The starting design is an 86-residue minibinder whose two helices, joined by a loop, lie against a metalloregulator ArsR/SmtB family transcription factor from Gemmatimonadota.

Target sequence: MGRKTLVRTIDPELLSRAADIIKLLGHAERLKIVETLERGEATVTEIQETLELPQAIVSQHLAKMRGCGIVAARRDGNHVHYRIVEPKVQHILNCIRQCDM

Starting binder sequence: NPNMSPAEKLVAQRRELKILRAALRKLAKQSADIGVRSAKRRGSRLGRSGGSEAEMKRAAARWFERLLTRLIQSWVLEETEKKEAQ

Structure prediction before any mutation:
Amino acid sequence: MGRKTLVRTIDPELLSRAADIIKLLGHAERLKIVETLERGEATVTEIQETLELPQAIVSQHLAKMRGCGIVAARRDGNHVHYRIVEPKVQHILNCIRQCDM
Amino acid sequence: NPNMSPAEKLVAQRRELKILRAALRKLAKQSADIGVRSAKRRGSRLGRSGGSEAEMKRAAARWFERLLTRLIQSWVLEETEKKEAQ
Repeated sequence: MGRKTLVRTIDPELLSRAADIIKLLGHAERLKIVETLERGEATVTEIQETLELPQAIVSQHLAKMRGCGIVAARRDGNHVHYRIVEPKVQHILNCIRQCDM
Repeated sequence: NPNMSPAEKLVAQRRELKILRAALRKLAKQSADIGVRSAKRRGSRLGRSGGSEAEMKRAAARWFERLLTRLIQSWVLEETEKKEAQ
């Protein structure tokens, strides 16, 4: 009863955006990549080494997250650094870590 | 859509909430390992329990779905207030 009342006035576009973010994070490898980036910017190679994933896999995940506006790429000489740019991602990770059951 | 009636807006809102809740459930399942590790660090009931692994994962998933739902509701409300203030 009360839960439906809290969301009655919410703009559907905002809910759709939230769902897009949550859908992307609902993948184990992407969640691990986002956890890695929470500590700071990283290159594909650094993510690859940390998670022991093939470069092509990491690049594909980063491309999907970049297309959704979750991460951004910054060129620094010969290296491309990725960072989280959607603050909601960090809020979601914080919530997951502070879960008390 | 600027021409959406209040009733049409409510219907669209319900549809998007169903999609969001399904996405949250999936995220909660993928995040259960993180939550179990965190609960063990804090010494909570989930981290201390000796119950079956499957039962603990289902409990963790339900807990995360509720918590993430509350976070998203608060978050979307804040974004809505920002838009209305502009």

On the binder's first helix, Leu20, Leu24 and Leu27 cover a largely nonpolar stretch around target Ile22. On the second, Phe64, Leu68 and Leu71 face the target helix bearing Ile92, Cys95 and Ile96, while Val76 rests against target Ile10 and Leu15. The loop reaches the target's C-terminal tail.

All structures and effects described here come from comparing computed models, and none is measured. The parent sequence is the best design at each step, and residues belong to the binder unless marked as the target's.

## Step 1: Position 73

Q: What does Gln73 to Met, on the second helix, do?

A: The modelled interaction gets stronger, and Met73 joins the parent sequence. Glutamine grazes target Leu6, whereas methionine grazes target Ile10. A nonpolar side chain may suit these neighbors better, though such light contacts explain little.

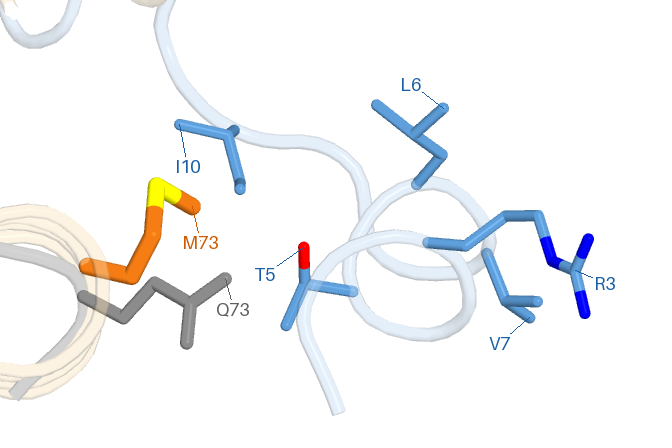
Gln73 to Met, with the old side chain gray, the new one orange, and target residues including Leu6 and Ile10 blue. The close-ups each come from a single predicted structure, whose polar contacts are dashed; the text goes by what most predictions agree on, which may be fewer bonds.

## Step 2: Positions 30 and 83

Q: How do Gln30 to Trp and Lys83 to Tyr fare together?

A: Predicted binding is reduced. On the first helix, tryptophan keeps glutamine's contacts with target Gly26 and Ala28 and adds target His27. Near the binder's end, tyrosine gives up lysine's salt bridge to target Asp11. That loss is a plausible cause, but neither substitution is isolated.

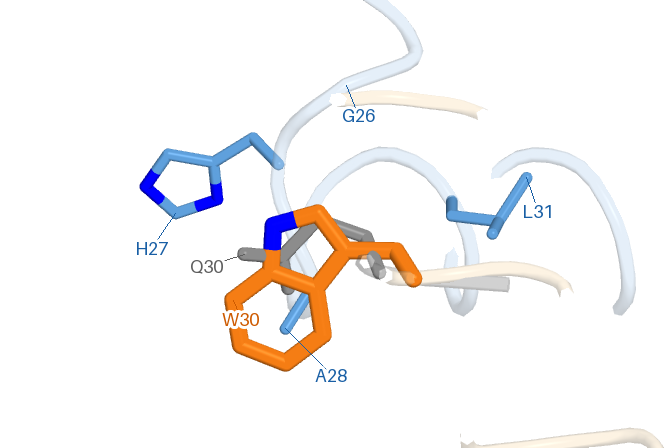
Gln30 to Trp beside target Gly26, His27 and Ala28.

## Step 3: Position 44

Q: What follows from Ser44 to Arg in the loop?

A: Predicted binding is essentially unchanged, so serine stays. Serine only brushes target Asp100, and arginine finds no lasting partner despite its positive charge. An acidic residue nearby does not guarantee a salt bridge.

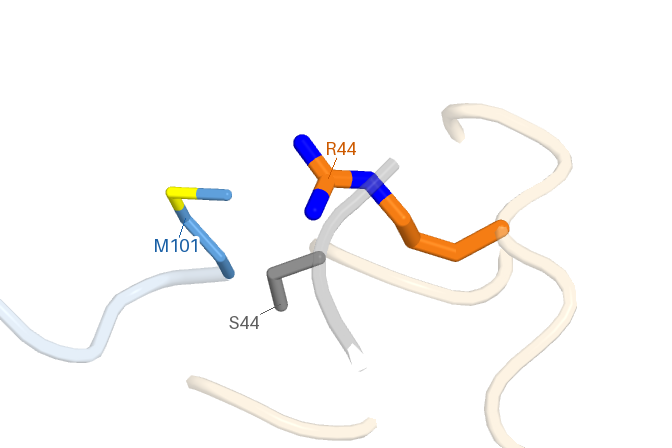
Ser44 to Arg near target Met101, with the old binder laid onto the new pose.

## Step 4: Position 30

Q: What is the effect of Gln30 to Glu?

A: The modelled interaction stays about as strong, and the parent sequence stands. Glutamate remains against target Gly26 but leaves target Ala28. It forms no salt bridge, so the added charge appears to offer little.

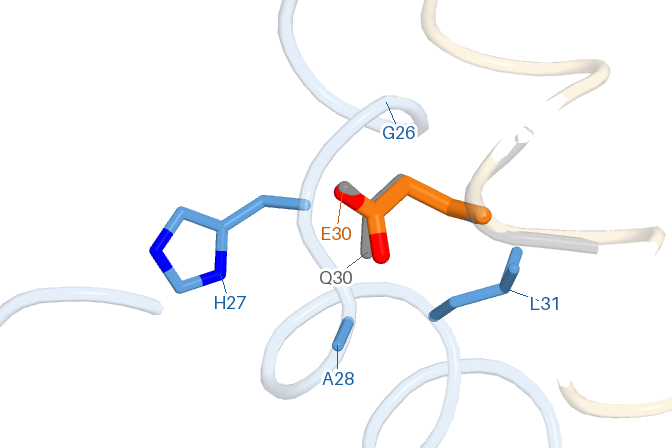
Gln30 to Glu beside target Gly26, His27 and Ala28.

## Step 5: Position 64

Q: How does the design respond to Phe64 to Ile on the second helix?

A: Predicted binding is much stronger, and Ile64 is carried forward. Both side chains lie against target Ile96 and Cys99, so the visible gains are elsewhere: Leu27 reaches target Leu31, Ile34 meets target Glu35, and Arg37 forms a salt bridge with that glutamate. The smaller hydrophobic residue may let the first helix settle more snugly, although some other contacts are lost.

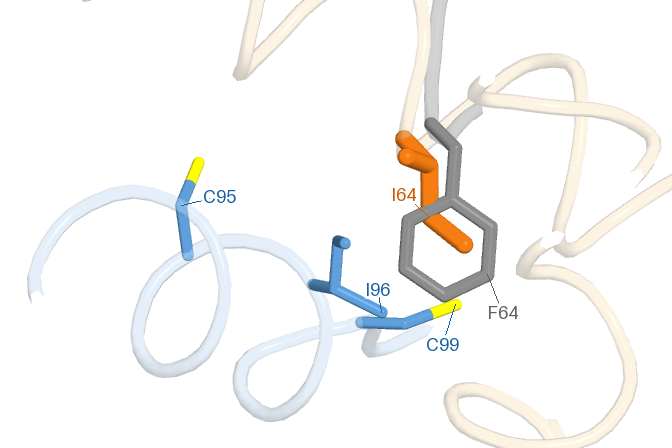
Phe64 to Ile with target Cys95, Ile96 and Cys99.

## Step 6: Positions 60 and 84

Q: What happens with Ala60 to Leu and Glu84 to Gln, toward opposite ends of the second helix?

A: The pair is computed to be unfavorable. Leucine makes fuller contact with target Cys99 than alanine does, while position 84 trades a glancing contact with target Arg8 for one with target Thr9. Gln30 loses its hydrogen bond to the backbone of target Ala28. Added bulk may disturb the fit, but the two effects cannot be separated.

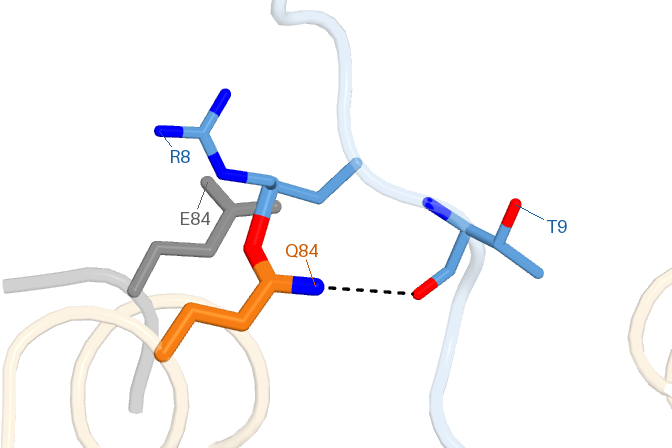
Glu84 to Gln near target Arg8 and Thr9.

## Step 7: Positions 63 and 76

Q: What comes of Trp63 to Tyr with Val76 to Trp, both on the second helix?

A: This variant is expected to be a weaker binder. Tyr63 keeps the contacts with target Cys99, Asp100 and Met101. Trp76 retains target Ile10 and Leu15 but exchanges target Leu14 for target Leu6, and Ala12 and Glu16 leave target Pro12. The large ring may crowd this end, though Tyr63 could also contribute.

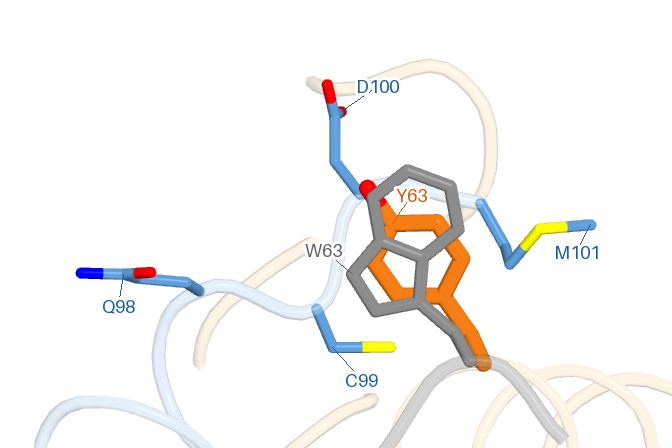
Trp63 to Tyr beside target Gln98 through Met101.

## Step 8: Position 76

Q: What does Val76 to Gly do?

A: The modelled interaction gets much weaker. Valine nestles among target Ile10, Leu14 and Leu15, whereas glycine merely skims target Leu6. The binder shifts, and Gln13 loses its hydrogen bond to the backbone of target Ile10. Glycine probably leaves the hydrophobic patch unfilled and may also loosen the helix.

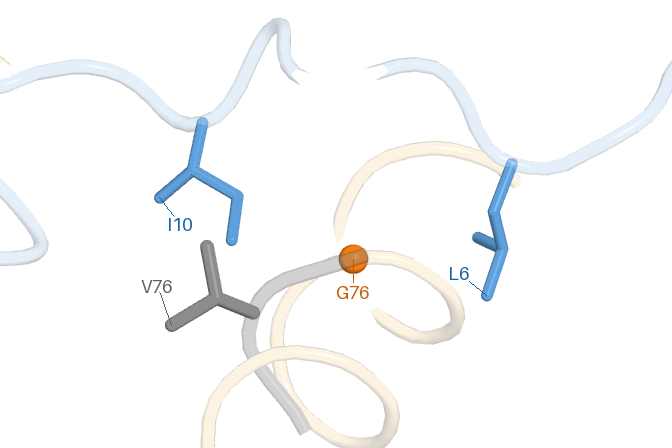
Val76 to Gly near target Leu6 and Ile10, with the old binder laid onto the new pose.

## Step 9: Positions 42 and 44

Q: How do Arg42 to Leu and Ser44 to Arg fare, where the first helix meets the loop?

A: Predicted binding is weaker. Arg42 donates hydrogen bonds to the backbone of target Arg97 and Cys99, which leucine's side chain cannot do. Arg44 also drops serine's contact with target Asp100. Since Ser44 to Arg alone is neutral on an earlier parent sequence, losing Arg42 is the likelier cause.

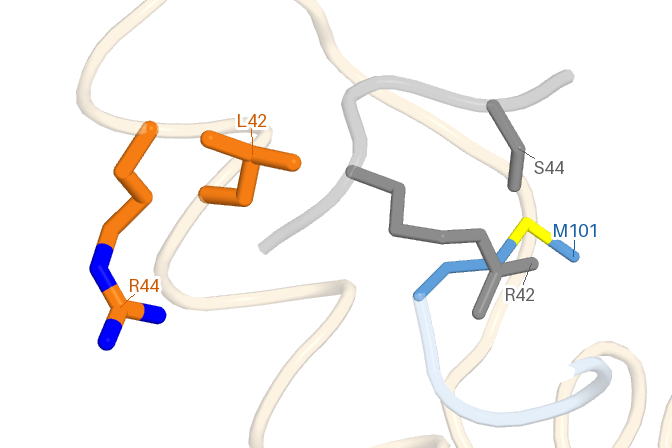
Arg42 to Leu and Ser44 to Arg near target Met101, with the old binder laid onto the new pose.

## Step 10: Position 30

Q: What is the result of Gln30 to Asn?

A: Predicted binding holds about level, and glutamine stays. The shorter amide hydrogen-bonds to the backbone of target Gly26 instead of target Ala28, apparently an even trade.

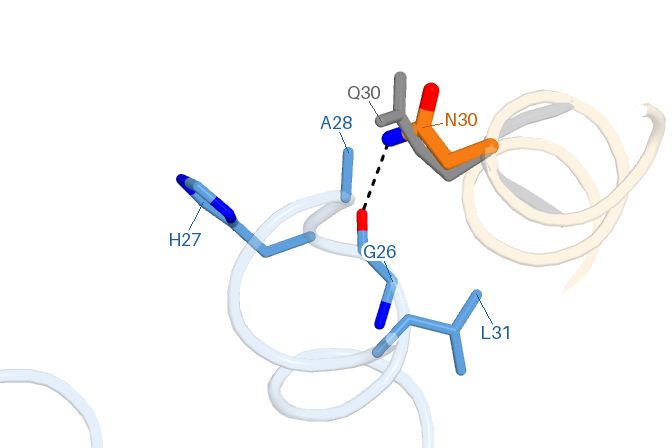
Gln30 to Asn with target Gly26, His27 and Ala28.

## Step 11: Position 24

Q: What follows from Leu24 to Trp on the first helix?

A: The substitution is computed to be strongly unfavorable. Tryptophan keeps leucine's contact with target Ile22 and extends to target Cys95 and Ile96, while Leu68 loses target Ile92 and Cys95. The ring seems to intrude on space the second helix needs.

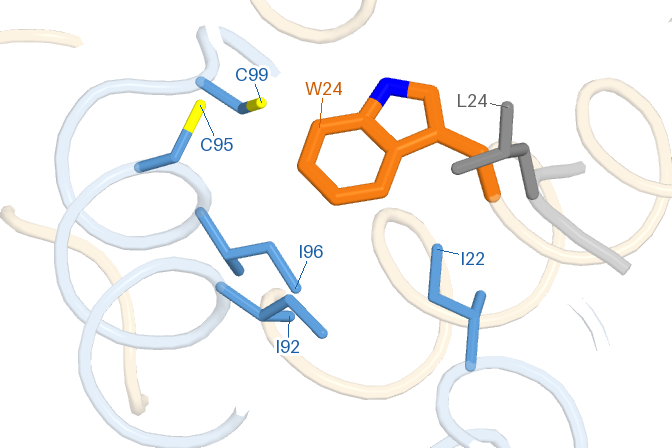
Leu24 to Trp among target Ile22, Ile92, Cys95 and Ile96.

## Step 12: Positions 20 and 46

Q: What happens with Leu20 to Glu on the first helix and Leu46 to Arg in the loop?

A: Predicted binding is greatly reduced. Leu20 covers target Ala18 and Ala19; glutamate instead meets target Leu15 and Ala19, hydrogen-bonding to the latter's backbone. Arg46 stays against target Met101, and Ala12 and Glu16 lose target Pro12. Both substitutions put charge against nonpolar surface, so either could be costly.

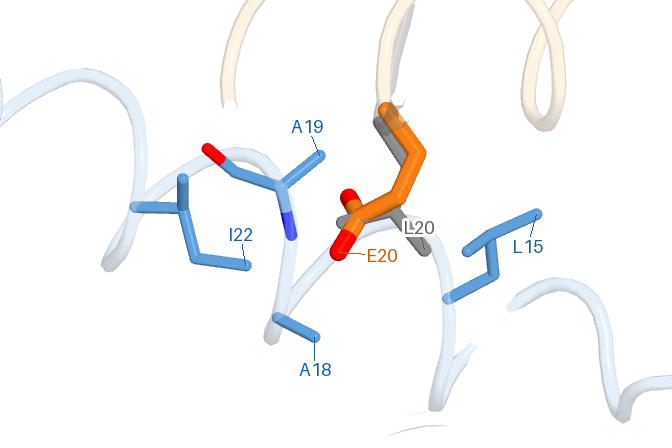
Leu20 to Glu with target Leu15, Ala18, Ala19 and Ile22.

## Step 13: Positions 31 and 84

Q: How does the design respond to Ser31 to Val with Glu84 to Tyr?

A: The modelled interaction gets weaker. Valine touches target Ile96 from the first helix, as serine does, and tyrosine engages target Arg8 more fully than glutamate. However, Ile34 loses target Glu35 and Ile96. Valine's branch may displace this part of the helix, though its effect is not isolated.

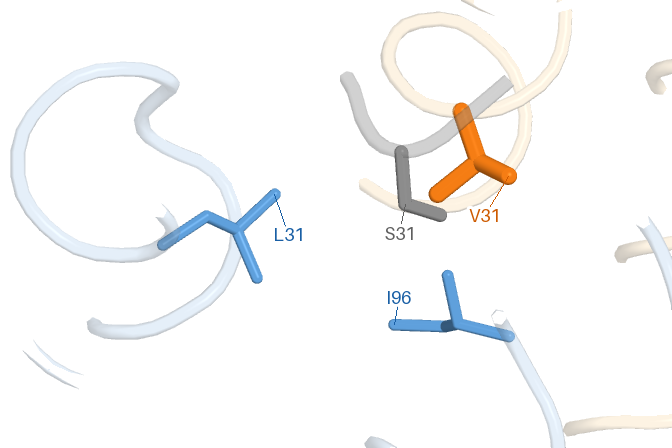
Ser31 to Val near target Leu31 and Ile96.

## Step 14: Position 35

Q: What is the effect of Gly35 to Met on the first helix?

A: A weaker binder is expected. Glycine lies at the edge of contact with target Ile96 and Cys99. Methionine reaches target Cys99 and Asp100, but Leu27 leaves target Leu31, and Ile34 leaves target Glu35 and Ile96. Having no side chain here probably lets the helix approach closely.

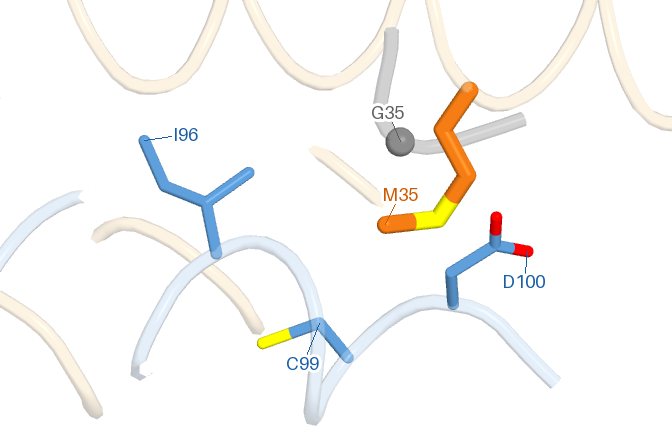
Gly35 to Met near target Ile96, Cys99 and Asp100, with the old binder laid onto the new pose.

## Step 15: Positions 51 and 67

Q: What comes of Gly51 to Leu in the loop with Leu67 to Asn on the second helix?

A: Predicted binding is improved, and both enter the parent sequence. Leu51 brushes target Met101, where glycine has no lasting contact, while Asn67 largely gives up leucine's contact with target Cys95. Trp63 now reaches that cysteine, and the Leu46 backbone hydrogen-bonds to target Asp100. A better-seated loop may be responsible, but neither substitution can take the credit alone.

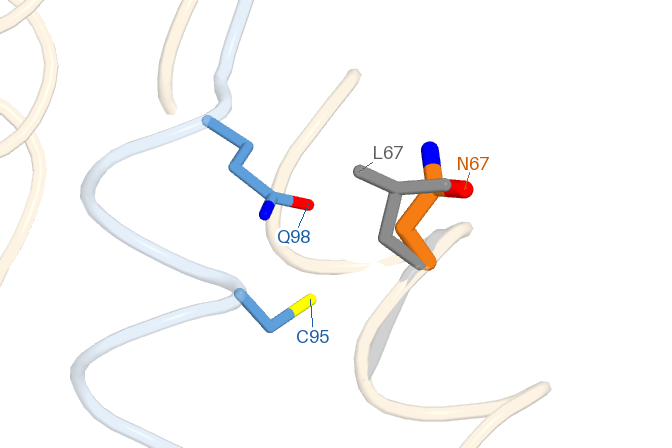
Leu67 to Asn beside target Cys95 and Gln98.

## Step 16: Position 68

Q: What does Leu68 to His, on the second helix, do?

A: It is computed to be about neutral and is not kept. Histidine preserves the contacts with target Ile92, Cys95 and Ile96 and adds a hydrogen bond to the backbone of target Ile92. That bond may just offset the cost of burying a polar ring.

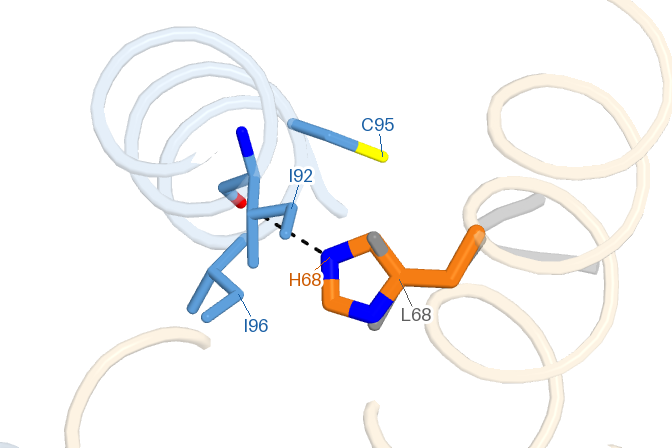
Leu68 to His with target Ile92, Cys95 and Ile96.

## Step 17: Position 84

Q: How does Glu84 to Ile fare?

A: Predicted binding is about the same, so glutamate remains. In this parent sequence it forms a salt bridge with target Arg8, while isoleucine has no stable partner. That peripheral charge pair seems to contribute little.

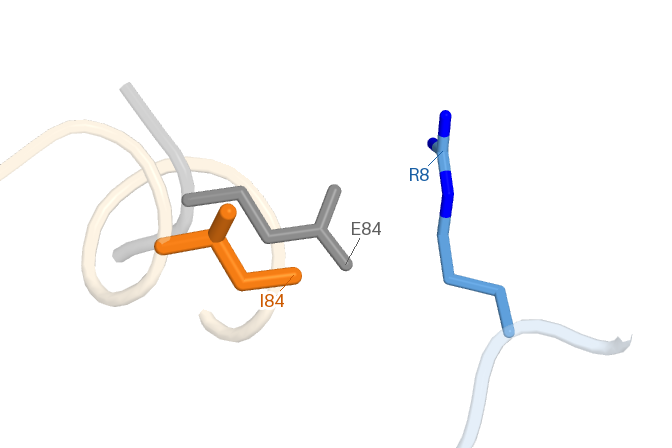
Glu84 to Ile near target Arg8.

## Step 18: Positions 16 and 68

Q: What happens with Glu16 to Tyr on the first helix and Leu68 to Ile on the second?

A: The modelled interaction hardly changes, and neither is adopted. Tyr16 still lies against target Pro12, Leu15 and Ser16, and Ile68 against target Ile92, Cys95 and Ile96. Covering the same surfaces may explain the similar result, though opposing effects could cancel.

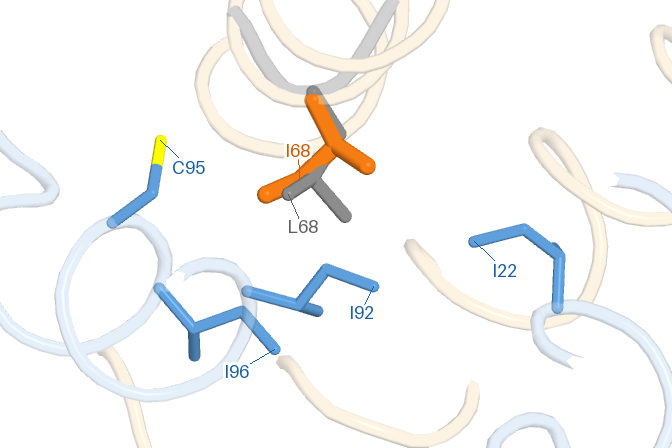
Leu68 to Ile among target Ile22, Ile92, Cys95 and Ile96.

## Step 19: Position 27

Q: What is the result of Leu27 to Phe on the first helix?

A: Predicted binding is effectively unchanged, and leucine stays. Phenylalanine retains target Ile22, Leu25, Gly26 and Leu31 and adds target Ile92 and Ile96. Meanwhile Leu20 loses target Ile22 and Leu68 loses target Ile96, suggesting that the ring mostly redistributes the packing.

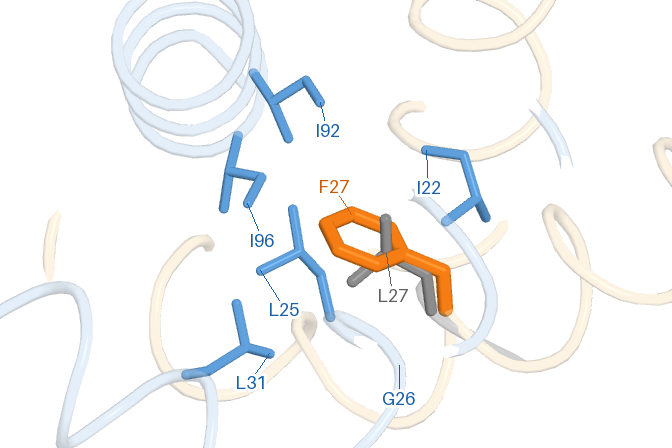
Leu27 to Phe with target Ile22, Leu25, Leu31, Ile92 and Ile96.

## The best design and what the target wants

The best design overall comes from step 15 and carries Gly51 to Leu, Phe64 to Ile, Leu67 to Asn and Gln73 to Met. Its interface is confidently modelled, and its predicted binding is much stronger than the starting design's.

Final binder sequence: NPNMSPAEKLVAQRRELKILRAALRKLAKQSADIGVRSAKRRGSRLGRSGLSEAEMKRAAARWIERNLTRLIMSWVLEETEKKEAQ

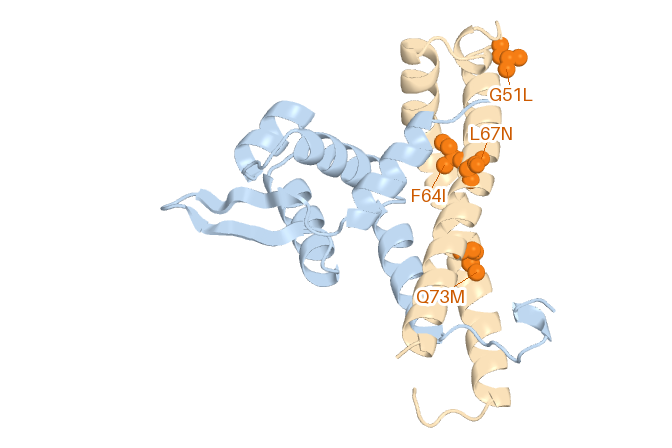
The final complex, with the target pale blue, the binder pale orange, and side chains that differ from the start as orange spheres.

The predictions favor a hydrophobic face built largely from medium-sized side chains: Leu20, Leu24 and Leu27 around target Ile22, Ile64 against target Ile96 and Cys99, and Val76 against target Ile10 and Leu15. Isoleucine is strongly preferred to phenylalanine at 64, methionine is preferred to glutamine at 73, and Leu51 and Asn67 are favored as a pair.

Polar contacts frame this face in the model. Gln13 and Arg42 hydrogen-bond to the target backbone, Arg37 pairs with target Glu35, Lys83 pairs with target Asp11, and the loop holds target Asp100. Position 30 accepts glutamate or asparagine, and positions 27, 68 and 84 also allow some variation.

The predictions argue against tryptophan at 24, methionine in place of Gly35, and glycine at 76. Less certainly, because the evidence comes from paired substitutions, they discourage charge at 20 or 46, extra bulk at 31, 60 or 76, and removing Arg42 or Lys83. Overall, they favor side chains that fill their own space while letting both helices stay seated on the target.